# Tuning a nanobody against YggL

The target is YggL, a 50S ribosome-binding protein from Bowmanella denitrificans.

Target sequence: MIKTTFHNKSRRLRKKLHLGEFAQCGVDILLHLSDAQEQTDSAFFAQWDSWVQNQALCYTSSNVQGTLHITLFSDADRPGLTEVYTQCGLWLHTQPLVSQVKVGAPYDIYYDARPFSPAGAD

Starting nanobody: EVQLQASGGGLVQAGGSLRLSCAASRSLSRIFQVGWYRQAPGKQRELVASIMFNGRTFYPDSVKGRFAISRDNAENTVYLQMNSLKPEDTAVYYCNTQNGRGRDFWGQGTQVTVSS

A model of the two together, with the target as the first chain:
């Protein structure tokens, strides 16, 4: 991990560069809705936006041939994000509108060259 | 408010190329993702390329290797280079911006028609 290579940088500089404890980690999510109609998409996003807002997170989304590709991330540093992303996966599995979900491993959205897609997606 | 204008569509023979442009009326500096979507009659709108604020791109398999998205922040413009075009690429193409908080902004579409 890149985090150990910046011990000598000031806290202010680490924050400005999104390094160390100020790294912005996110997850990629692939999901399918139970019925890929426009009404189902609207209903899902109503629930999703509420959940994301309650967690104070940001996201981008794309619909790729009926599969929703979401990148979920924080625009501000905070501890515990890995636990929030785990809760997101659990919450999505309980949603009746969601038929399948895959949540990728957390990655640094600025510096990691890890695969973009969630694990197991081709 | 961001106004988006897509241009560059037209008629092209299969195997040909087109370059689409999407000009924004305001700075793209606070935009987390810009994307190109397409919609053929009777079909759902689908993503064909996206670029995030950190420069990362995504392409679905149907266009990967043929399409390339790029962003010019100084010109507030996003481009889609489309190569090796096929008749199934015929659609209205739209550009889209996302601010990370669930609000999308869509441009007017531009028609791309690929003849055999």
């Amino acid at each position: 991990m890149i985090k150990t290579t910046f011990h000598n940088k000031s806290r202010r500089l680490r924050k400005k560069l999104h390094l160390g404890e100020f790294a912005q980690c996110g997850v990629d999510i692939l999901l399918h809705l139970s019925d890929a109609q426009e009404q189902t998409d609207s209903a899902f996003f109503a629930q999703w936006d509420s959940w994301v807002q309650n967690q104070a997170l940001c996201y981008t989304s794309s619909n790729v041939q009926g599969t929703l590709h979401i990148t979920l991330f924080s625009d501000a540093d905070r501890p515990g994000l890995t636990e929030v992303y785990t809760q997101c996966g659990l919450w999505l599995h309980t949603q009746p509108l969601v038929s399948q979900v895959k949540v990728g491993a957390p990655y640094d959205i600025y510096y990691d060259a890890r695969p973009f897609s969630p694990a197991g997606a081709d | 408010e961001v106004q988006l204008q897509a241009s560059g569509g037209g008629l092209v023979q299969a195997g040909g190329s087109l370059r689409l442009s999407c000009a924004a009326s305001r700075s793209l500096s606070r935009i987390f993702q810009v994307g190109w979507y397409r919609q053929a009659p009777g079909k759902q709108r689908e993503l064909v390329a996206s670029i995030m604020f950190n420069g990362r791109t995504f392409y679905p398999d149907s266009v990967k290797g043929r399409f390339a998205i790029s962003r010019d922040n100084a010109e507030n413009t996003v481009y889609l280079q489309m190569n090796s075009l096929k008749p199934e690429d015929t659609a209205v193409y739209y550009c889209n911006t996302q601010n990370g908080r669930g609000r999308d902004f869509w441009g007017q579409g531009t028609q791309v028609t690929v003849s055999s």

Residues are numbered sequentially along each chain, not by an antibody scheme. All structures and binding effects here are computed, and none has been checked by experiment.

The nanobody sits against the target's strands and neighboring loops. In CDR1, Phe32 rests on the target's Cys58 and Phe73, while Gln33 hydrogen-bonds to its Ser62. CDR2 reaches the target's Val64 and its loop around Tyr110, and CDR3 follows the strand bearing its Tyr59 and Ser61.

Each mutant is built on the running best and compared with it. Swapped residues are always the nanobody's.

## Met52Ile, Phe53Ala, Gly100Leu

The first mutant has isoleucine in place of Met52, alanine in place of Phe53 and leucine in place of Gly100. Met52 grazes the target's Thr71, Phe53 lies against its Phe73, Ile109 and Tyr110, and Gly100 bonds backbone to backbone with its Tyr59.

Predicted binding is greatly reduced, and no reliable pose emerges. Losing an aromatic ring or crowding the backbone pairing could be responsible.

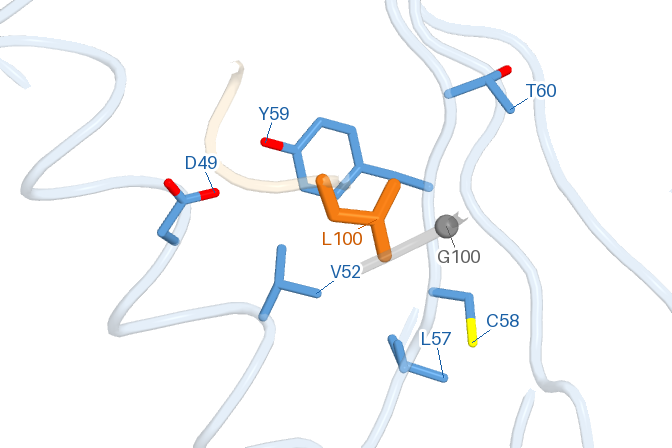
Leucine in place of Gly100, overlaid on the earlier pose near the target's Cys58 and Tyr59, with the old residue gray, the new orange and the target blue. Only one of the repeated predictions is pictured each time, with dashes for its possible hydrogen bonds; the description keeps to bonds found in a majority of the models.

## Gln33Ser, Phe58Ser, Gly100Tyr, Gly102Tyr

Serines go in place of Gln33 and Phe58, and tyrosines in place of Gly100 and Gly102. Gln33 meets the target's Thr60 and Ser62, Phe58 covers its Val64, and both glycines lie by its Tyr59.

The mutant is far less likely to bind, by the model, and its placement is uncertain. It shortens two contacting side chains while adding bulk beside the strand, and either might hurt.

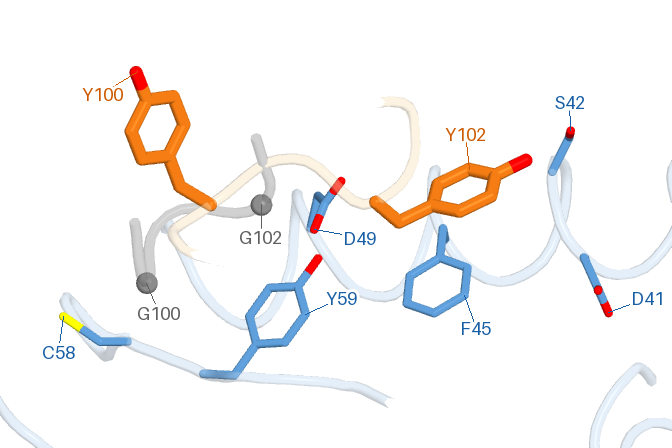
Tyrosines in place of Gly100 and Gly102, overlaid on the earlier pose near the target's Asp49 and Tyr59.

## Val34Ser, Phe58Leu

This mutant carries serine in place of Val34, which has no lasting target contact, and leucine in place of Phe58, which rests on the target's Val64.

The pair is predicted to boost binding and becomes the running best. Leu58 touches both Val64 and His69 of the target, and the nanobody's Ser50 gains a hydrogen bond to the target's Ser62. Leucine may fit better than a flat ring, though Ser34 could contribute indirectly.

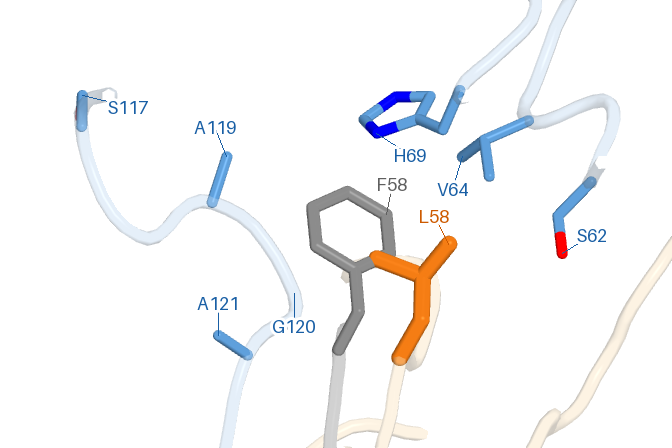
Leucine in place of Phe58, beside the target's Val64 and His69.

## Leu58His

A single swap puts histidine in place of Leu58, the residue against the target's Val64 and His69.

It is predicted to destabilize the complex severely, leaving no dependable pose. This patch probably prefers a nonpolar partner to histidine's polar ring.

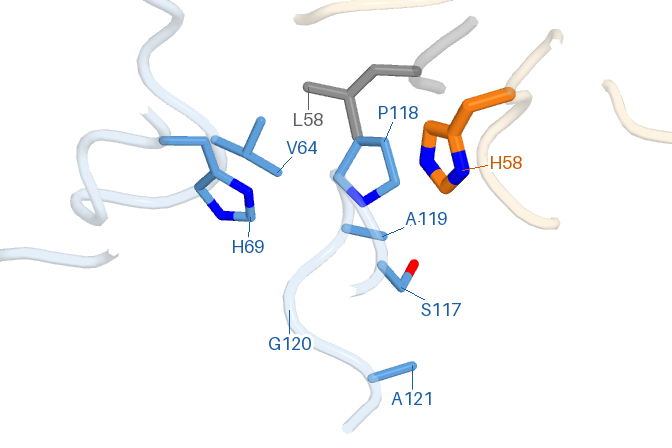
Histidine in place of Leu58, near the target's Val64 and His69.

## Phe32Ser, Gln98Arg

Serine goes in place of Phe32, which covers the target's Cys58 and Phe73. Arginine goes in place of Gln98, which hydrogen-bonds to the backbone of the target's Ser61.

These swaps are expected to reduce affinity sharply, and the model cannot settle on a pose. Serine may leave a hydrophobic patch bare, while arginine may be awkward beside the strand.

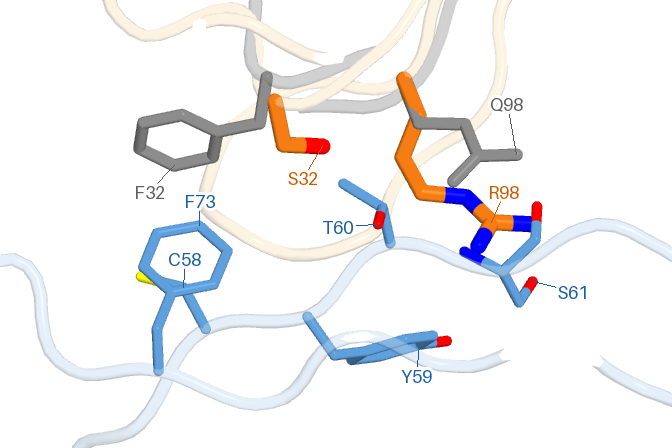
Serine in place of Phe32 and arginine in place of Gln98, overlaid on the earlier pose near the target's Ser61 and Phe73.

## Phe32Leu, Phe53Leu, Leu58Asp, Tyr59Leu

Leucines go in place of Phe32, Phe53 and Tyr59, and aspartate in place of Leu58. Both phenylalanines touch the target's Phe73, Leu58 meets its Val64 and His69, and the nanobody's Tyr59 makes no steady contact.

Predicted binding is reduced. Leu32 keeps the target's Phe73 but loses its Cys58, and Leu53 only brushes its Tyr110. Asp58 forms a salt bridge with the target's Arg114, which apparently cannot repay the lost packing.

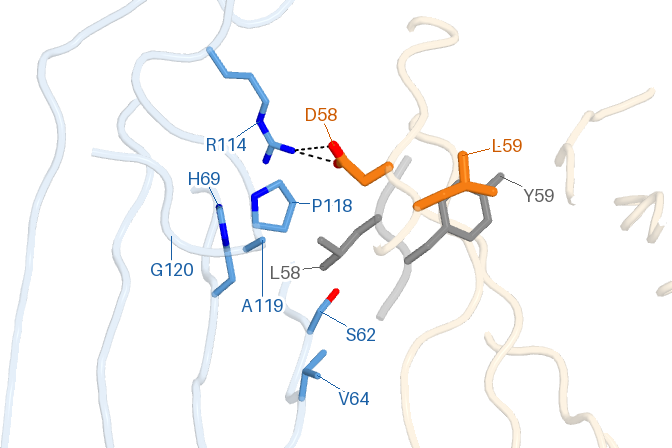
Aspartate in place of Leu58 and leucine in place of Tyr59, near the target's Val64, Arg114 and Pro118.

## Phe32Met, Ser50Thr, Gly100Ser

Here methionine stands in place of Phe32, threonine in place of Ser50 and serine in place of Gly100. The outgoing residues contact the target's Cys58 and Phe73, its Ser62, and its Tyr59 backbone, respectively.

The combination is predicted to stabilize the complex and is carried forward. The pose shifts: Met32 lies on the target's Thr60 and Phe73, Ser100 adds packing on its Cys58, and Thr50 hardly reaches its Ser62. The nanobody's Gly102 now joins position 100 in bonding to the target's Tyr59 backbone. Closer strand pairing may explain the gain, though no single swap can claim it.

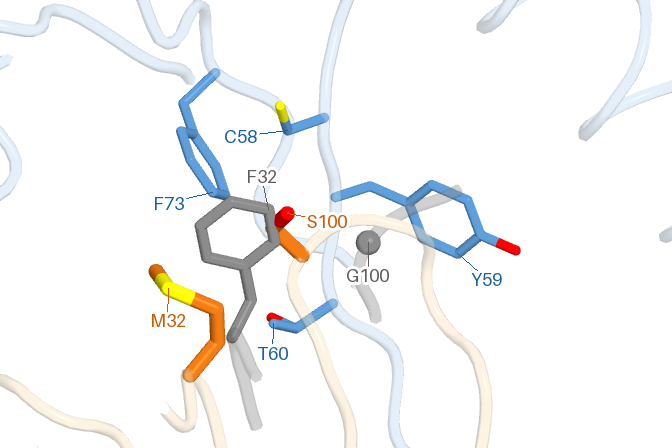
Methionine in place of Phe32 and serine in place of Gly100, by the target's Cys58, Thr60 and Phe73.

## Phe53Val

The only swap is valine in place of Phe53, which now leans on the target's Ile109 and Tyr110.

It is expected to enhance affinity, giving a new running best. Val53 keeps only the Tyr110 contact, but neighboring Asn54 gains packing on that ring and a hydrogen bond to the target's Asp112 backbone. The smaller side chain probably lets CDR2 settle closer.

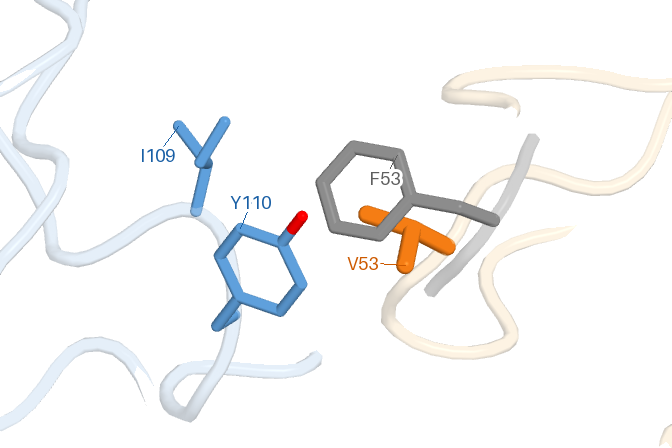
Valine in place of Phe53, beside the target's Ile109 and Tyr110.

## Arg30Tyr, Met32Val, Met52Phe, Ser100Gly

This mutant has tyrosine in place of Arg30, valine in place of Met32, phenylalanine in place of Met52 and glycine in place of Ser100. Arg30 has no steady partner, Met32 touches the target's Thr60, Phe73 and Tyr110, and Met52 its Thr71. Ser100 pairs with the target's Tyr59 and rests on its Cys58 and Phe73.

Predicted binding is improved, and all four swaps are kept. Val32 nestles against the target's Thr60, Phe73 and Ile109, Phe52 meets its His69, and Tyr30 skims its Tyr110. Gly100 retains the backbone bond, and the nanobody's Leu58 reaches the target's Phe116. Some hydrogen bonds form and others break, so better hydrophobic fit is only a plausible explanation.

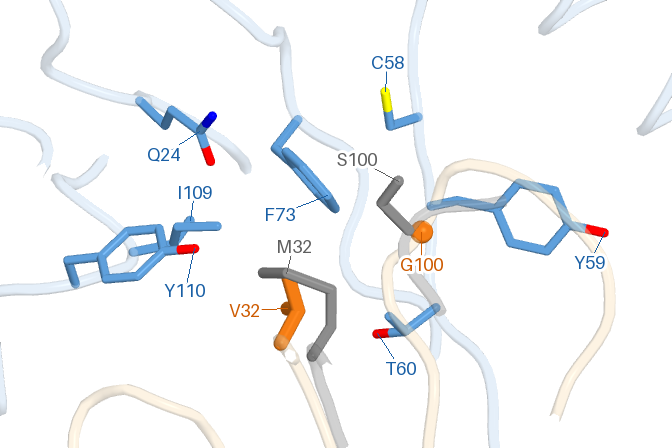
Valine in place of Met32 and glycine in place of Ser100, near the target's Tyr59, Thr60, Phe73 and Ile109.

## Tyr30Leu, Arg56His, Leu58Tyr

Leucine goes in place of Tyr30, histidine in place of Arg56 and tyrosine in place of Leu58. Tyr30 is peripheral, and Leu58 touches the target's His69 and Phe116. Arg56 forms a salt bridge with the target's Asp28, hydrogen-bonds to its Tyr107 and lies against both that ring and Phe116.

The swaps are predicted to diminish binding. His56 merely rests on the target's Arg114, while Tyr58 moves to its Val64, Pro118 and Ala119. Losing arginine's network is a likely cost, as are Gln33's broken hydrogen bonds to the target's Thr60 and Ser62.

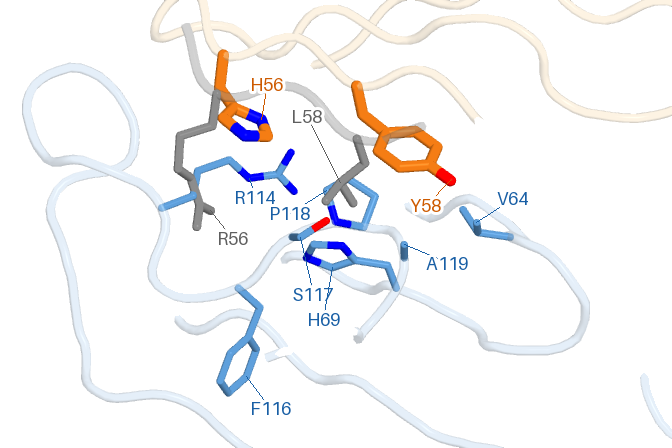
Histidine in place of Arg56 and tyrosine in place of Leu58, near the target's Val64, Arg114 and Pro118.

## Ser29Val, Gly100Pro

Valine stands in place of Ser29, which grazes the target's His18 and Tyr110, and proline in place of Gly100, the partner of its Tyr59 backbone.

The model finds this mutant much less likely to bind and offers no trustworthy pose. Proline lacks an amide hydrogen and restricts the backbone, so it may disrupt the pairing.

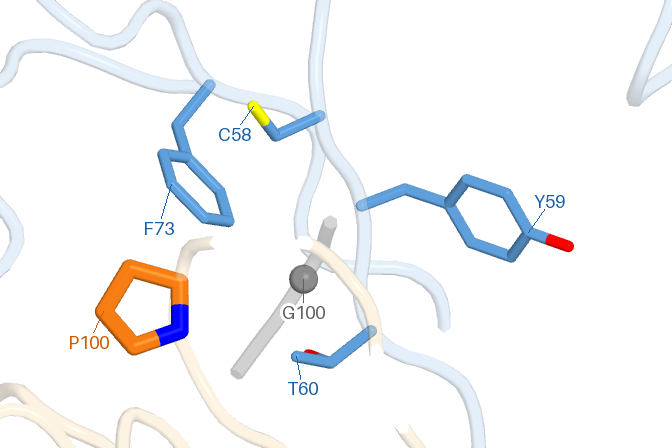
Proline in place of Gly100, overlaid on the earlier pose near the target's Tyr59.

## Gly100Glu, Arg101Tyr

Glutamate goes in place of Gly100, beside the target's Tyr59, and tyrosine in place of Arg101, which forms a salt bridge with its Asp75.

Predicted binding falls steeply, with no clear pose. The swaps remove a positive charge and add a negative one near that aspartate, probably a poor match.

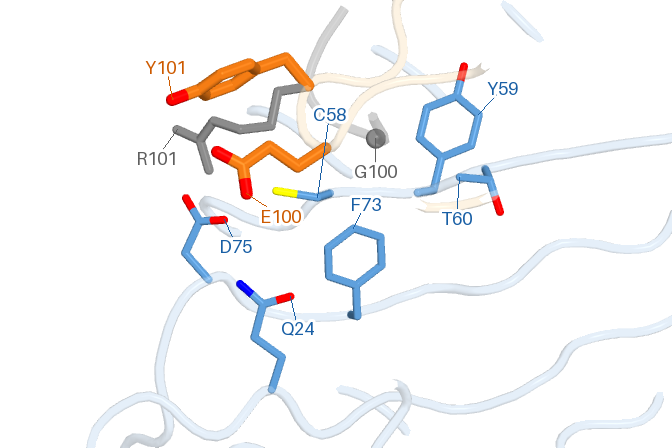
Glutamate in place of Gly100 and tyrosine in place of Arg101, overlaid on the earlier pose near the target's Tyr59 and Asp75.

## Gln33Ile, Gln98Phe, Asp104Glu

This mutant takes isoleucine in place of Gln33, phenylalanine in place of Gln98 and glutamate in place of Asp104. The glutamines hydrogen-bond along the target's Thr60, Ser61 and Ser62, while Asp104 has no regular contact.

A large loss of affinity is expected, and the pose is unresolved. Nonpolar side chains cannot supply hydrogen bonds, which likely matters on this hydroxyl-rich strand.

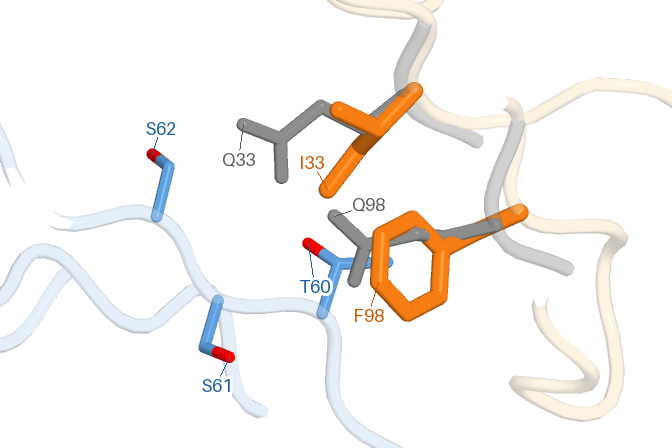
Isoleucine in place of Gln33 and phenylalanine in place of Gln98, overlaid on the earlier pose by the target's Thr60, Ser61 and Ser62.

## Arg56Lys, Tyr59Asp, Gln98Arg, Gly100Ser

The swaps are lysine in place of Arg56, aspartate in place of Tyr59, arginine in place of Gln98 and serine in place of Gly100. Arg56 holds the target's Asp28 and Tyr107, the nanobody's Tyr59 brushes the target's Val64 and Gln65, and Gln98 and Gly100 bond to the target's backbone.

Together they are predicted to destabilize the complex greatly. The nanobody docks differently, with Lys56 against the target's Asp75 and Ser100 against its Phe45. Serine was tolerated earlier, so the other swaps are likelier causes; lysine keeps arginine's charge but lacks its flat bonding group.

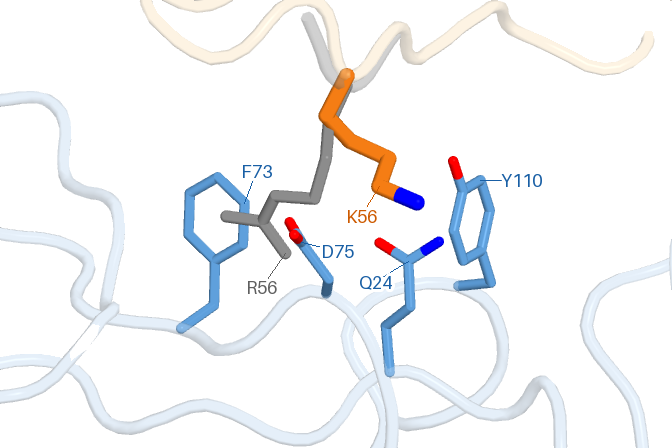
Lysine in place of Arg56, with the old binder overlaid on the new pose, near the target's Phe73 and Asp75.

## Val32Leu, Arg56Ser, Gly100Leu, Arg101Ile

Leucines go in place of Val32 and Gly100, serine in place of Arg56 and isoleucine in place of Arg101. Val32 and Gly100 sit by the target's Thr60 and Tyr59, and the arginines pair with its Asp28 and Asp75.

This set is predicted to diminish binding drastically, and no convincing pose remains. Neither salt bridge can form, which may be reason enough.

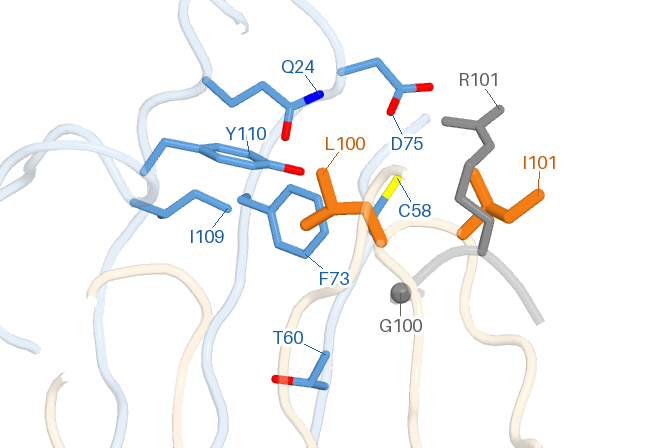
Leucine in place of Gly100 and isoleucine in place of Arg101, overlaid on the earlier pose near the target's Phe73 and Asp75.

## Gln33Tyr, Val53Leu, Arg56Tyr

Tyrosines stand in place of Gln33 and Arg56, and leucine in place of Val53. Gln33 bonds to the target's Thr60 and Ser62, Val53 touches its Tyr110, and Arg56 engages its Asp28 and Tyr107.

Binding is far less likely, by the model, which places the mutant without confidence. Rigid rings probably cannot reproduce those polar contacts.

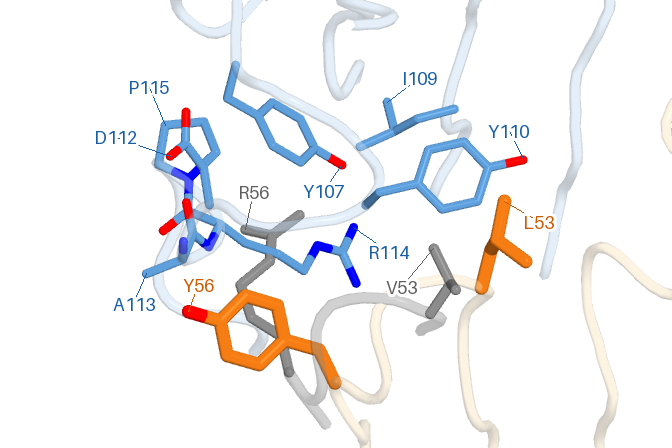
Tyrosine in place of Arg56 and leucine in place of Val53, near the target's Tyr107, Tyr110 and Arg114.

## Val53Trp, Gly100Leu, Arg101Thr

Tryptophan goes in place of Val53, leucine in place of Gly100 and threonine in place of Arg101. Their target partners are Tyr110, Tyr59 and Asp75, respectively.

Predicted binding is much reduced, without a credible pose. Added bulk in two loops and a lost salt bridge could all contribute.

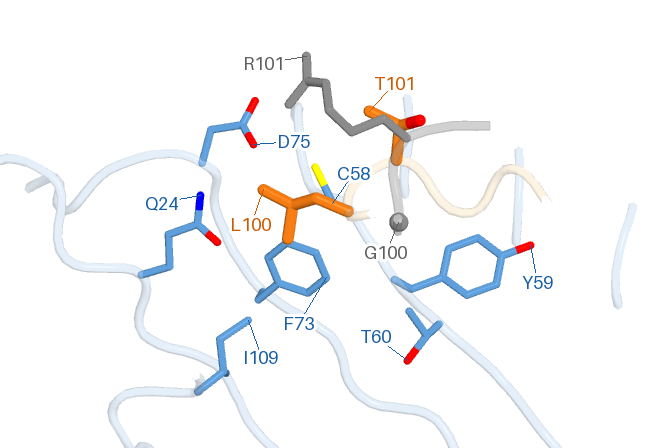
Leucine in place of Gly100 and threonine in place of Arg101, overlaid on the earlier pose near the target's Tyr59 and Asp75.

## Asn54Leu, Gly100Leu

Leucines go in place of Asn54, which contacts the target's Tyr110 and Asp112 backbone, and Gly100, which pairs with its Tyr59.

The pair is expected to reduce affinity heavily, and the pose is undetermined. Leucine cannot make asparagine's side-chain hydrogen bond and may again crowd position 100.

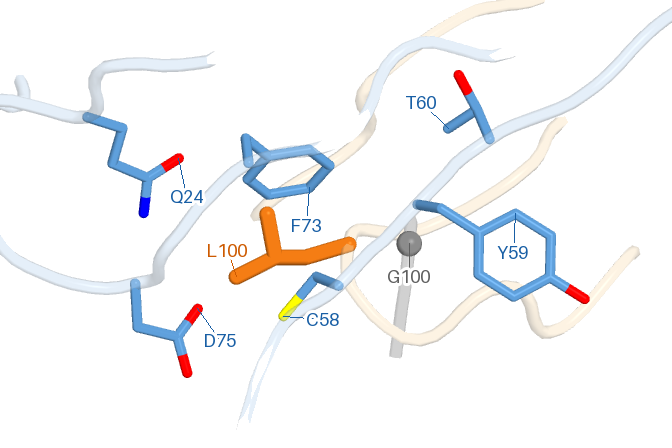
Leucine in place of Gly100, overlaid on the earlier pose near the target's Cys58, Tyr59 and Phe73.

## Val32Leu, Gly100Asp, Arg101Val

This mutant has leucine in place of Val32, aspartate in place of Gly100 and valine in place of Arg101. Val32 fits among the target's Thr60, Phe73 and Ile109, Gly100 bonds to its Tyr59, and Arg101 pairs with its Asp75.

The swaps are predicted to destabilize the complex severely, with no firm pose. As with glutamate earlier, an acid is probably unwelcome near the target's Asp75, especially once the arginine is gone.

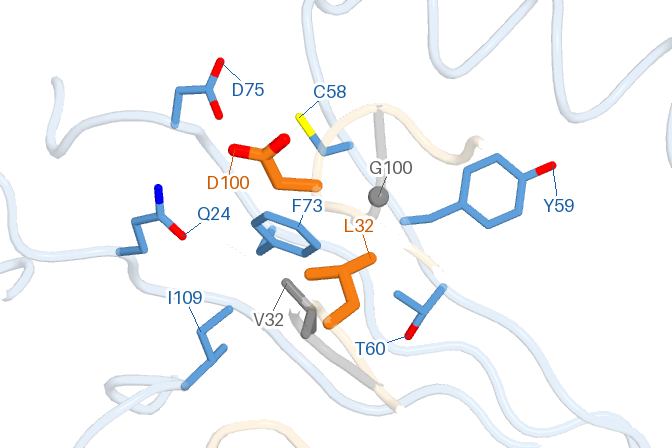
Leucine in place of Val32 and aspartate in place of Gly100, overlaid on the earlier pose near the target's Thr60, Phe73 and Asp75.

## The final design

The overall best is the ninth mutant: EVQLQASGGGLVQAGGSLRLSCAASRSLSYIVQSGWYRQAPGKQRELVATIFVNGRTLYPDSVKGRFAISRDNAENTVYLQMNSLKPEDTAVYYCNTQNGRGRDFWGQGTQVTVSS

It differs from the start by Tyr30, Val32, Ser34, Thr50, Phe52, Val53 and Leu58. Its predicted binding is greatly improved, and its interface is modeled with confidence.

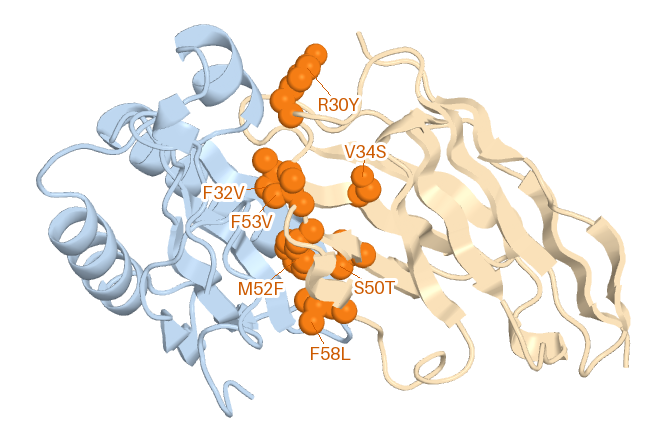
The final complex, with the target pale blue, the nanobody pale orange and side chains that differ from the start as orange spheres.

## What YggL wants from a binder

The predictions favor compact hydrophobic side chains at three nanobody positions: valine at 32 against the target's Thr60, Phe73 and Ile109, valine at 53 against its Tyr110, and leucine at 58 against its His69 and Phe116. Phenylalanine at 52 also covers the target's His69.

They favor polar partners along the target's Tyr59 to Ser62 strand, with Gln33 and Gln98 supplying hydrogen bonds and glycine, or possibly serine, at 100 pairing with the backbone. Asn54 bonds to the target's Asp112 backbone, while Arg56 and Arg101 answer its Asp28 and Asp75.

They disfavor polar residues at 58, anything larger than serine at 100, and replacing those glutamines or arginines. Only the swaps to valine at 53 and histidine at 58 were tried alone, so the other preferences are inferred from combinations.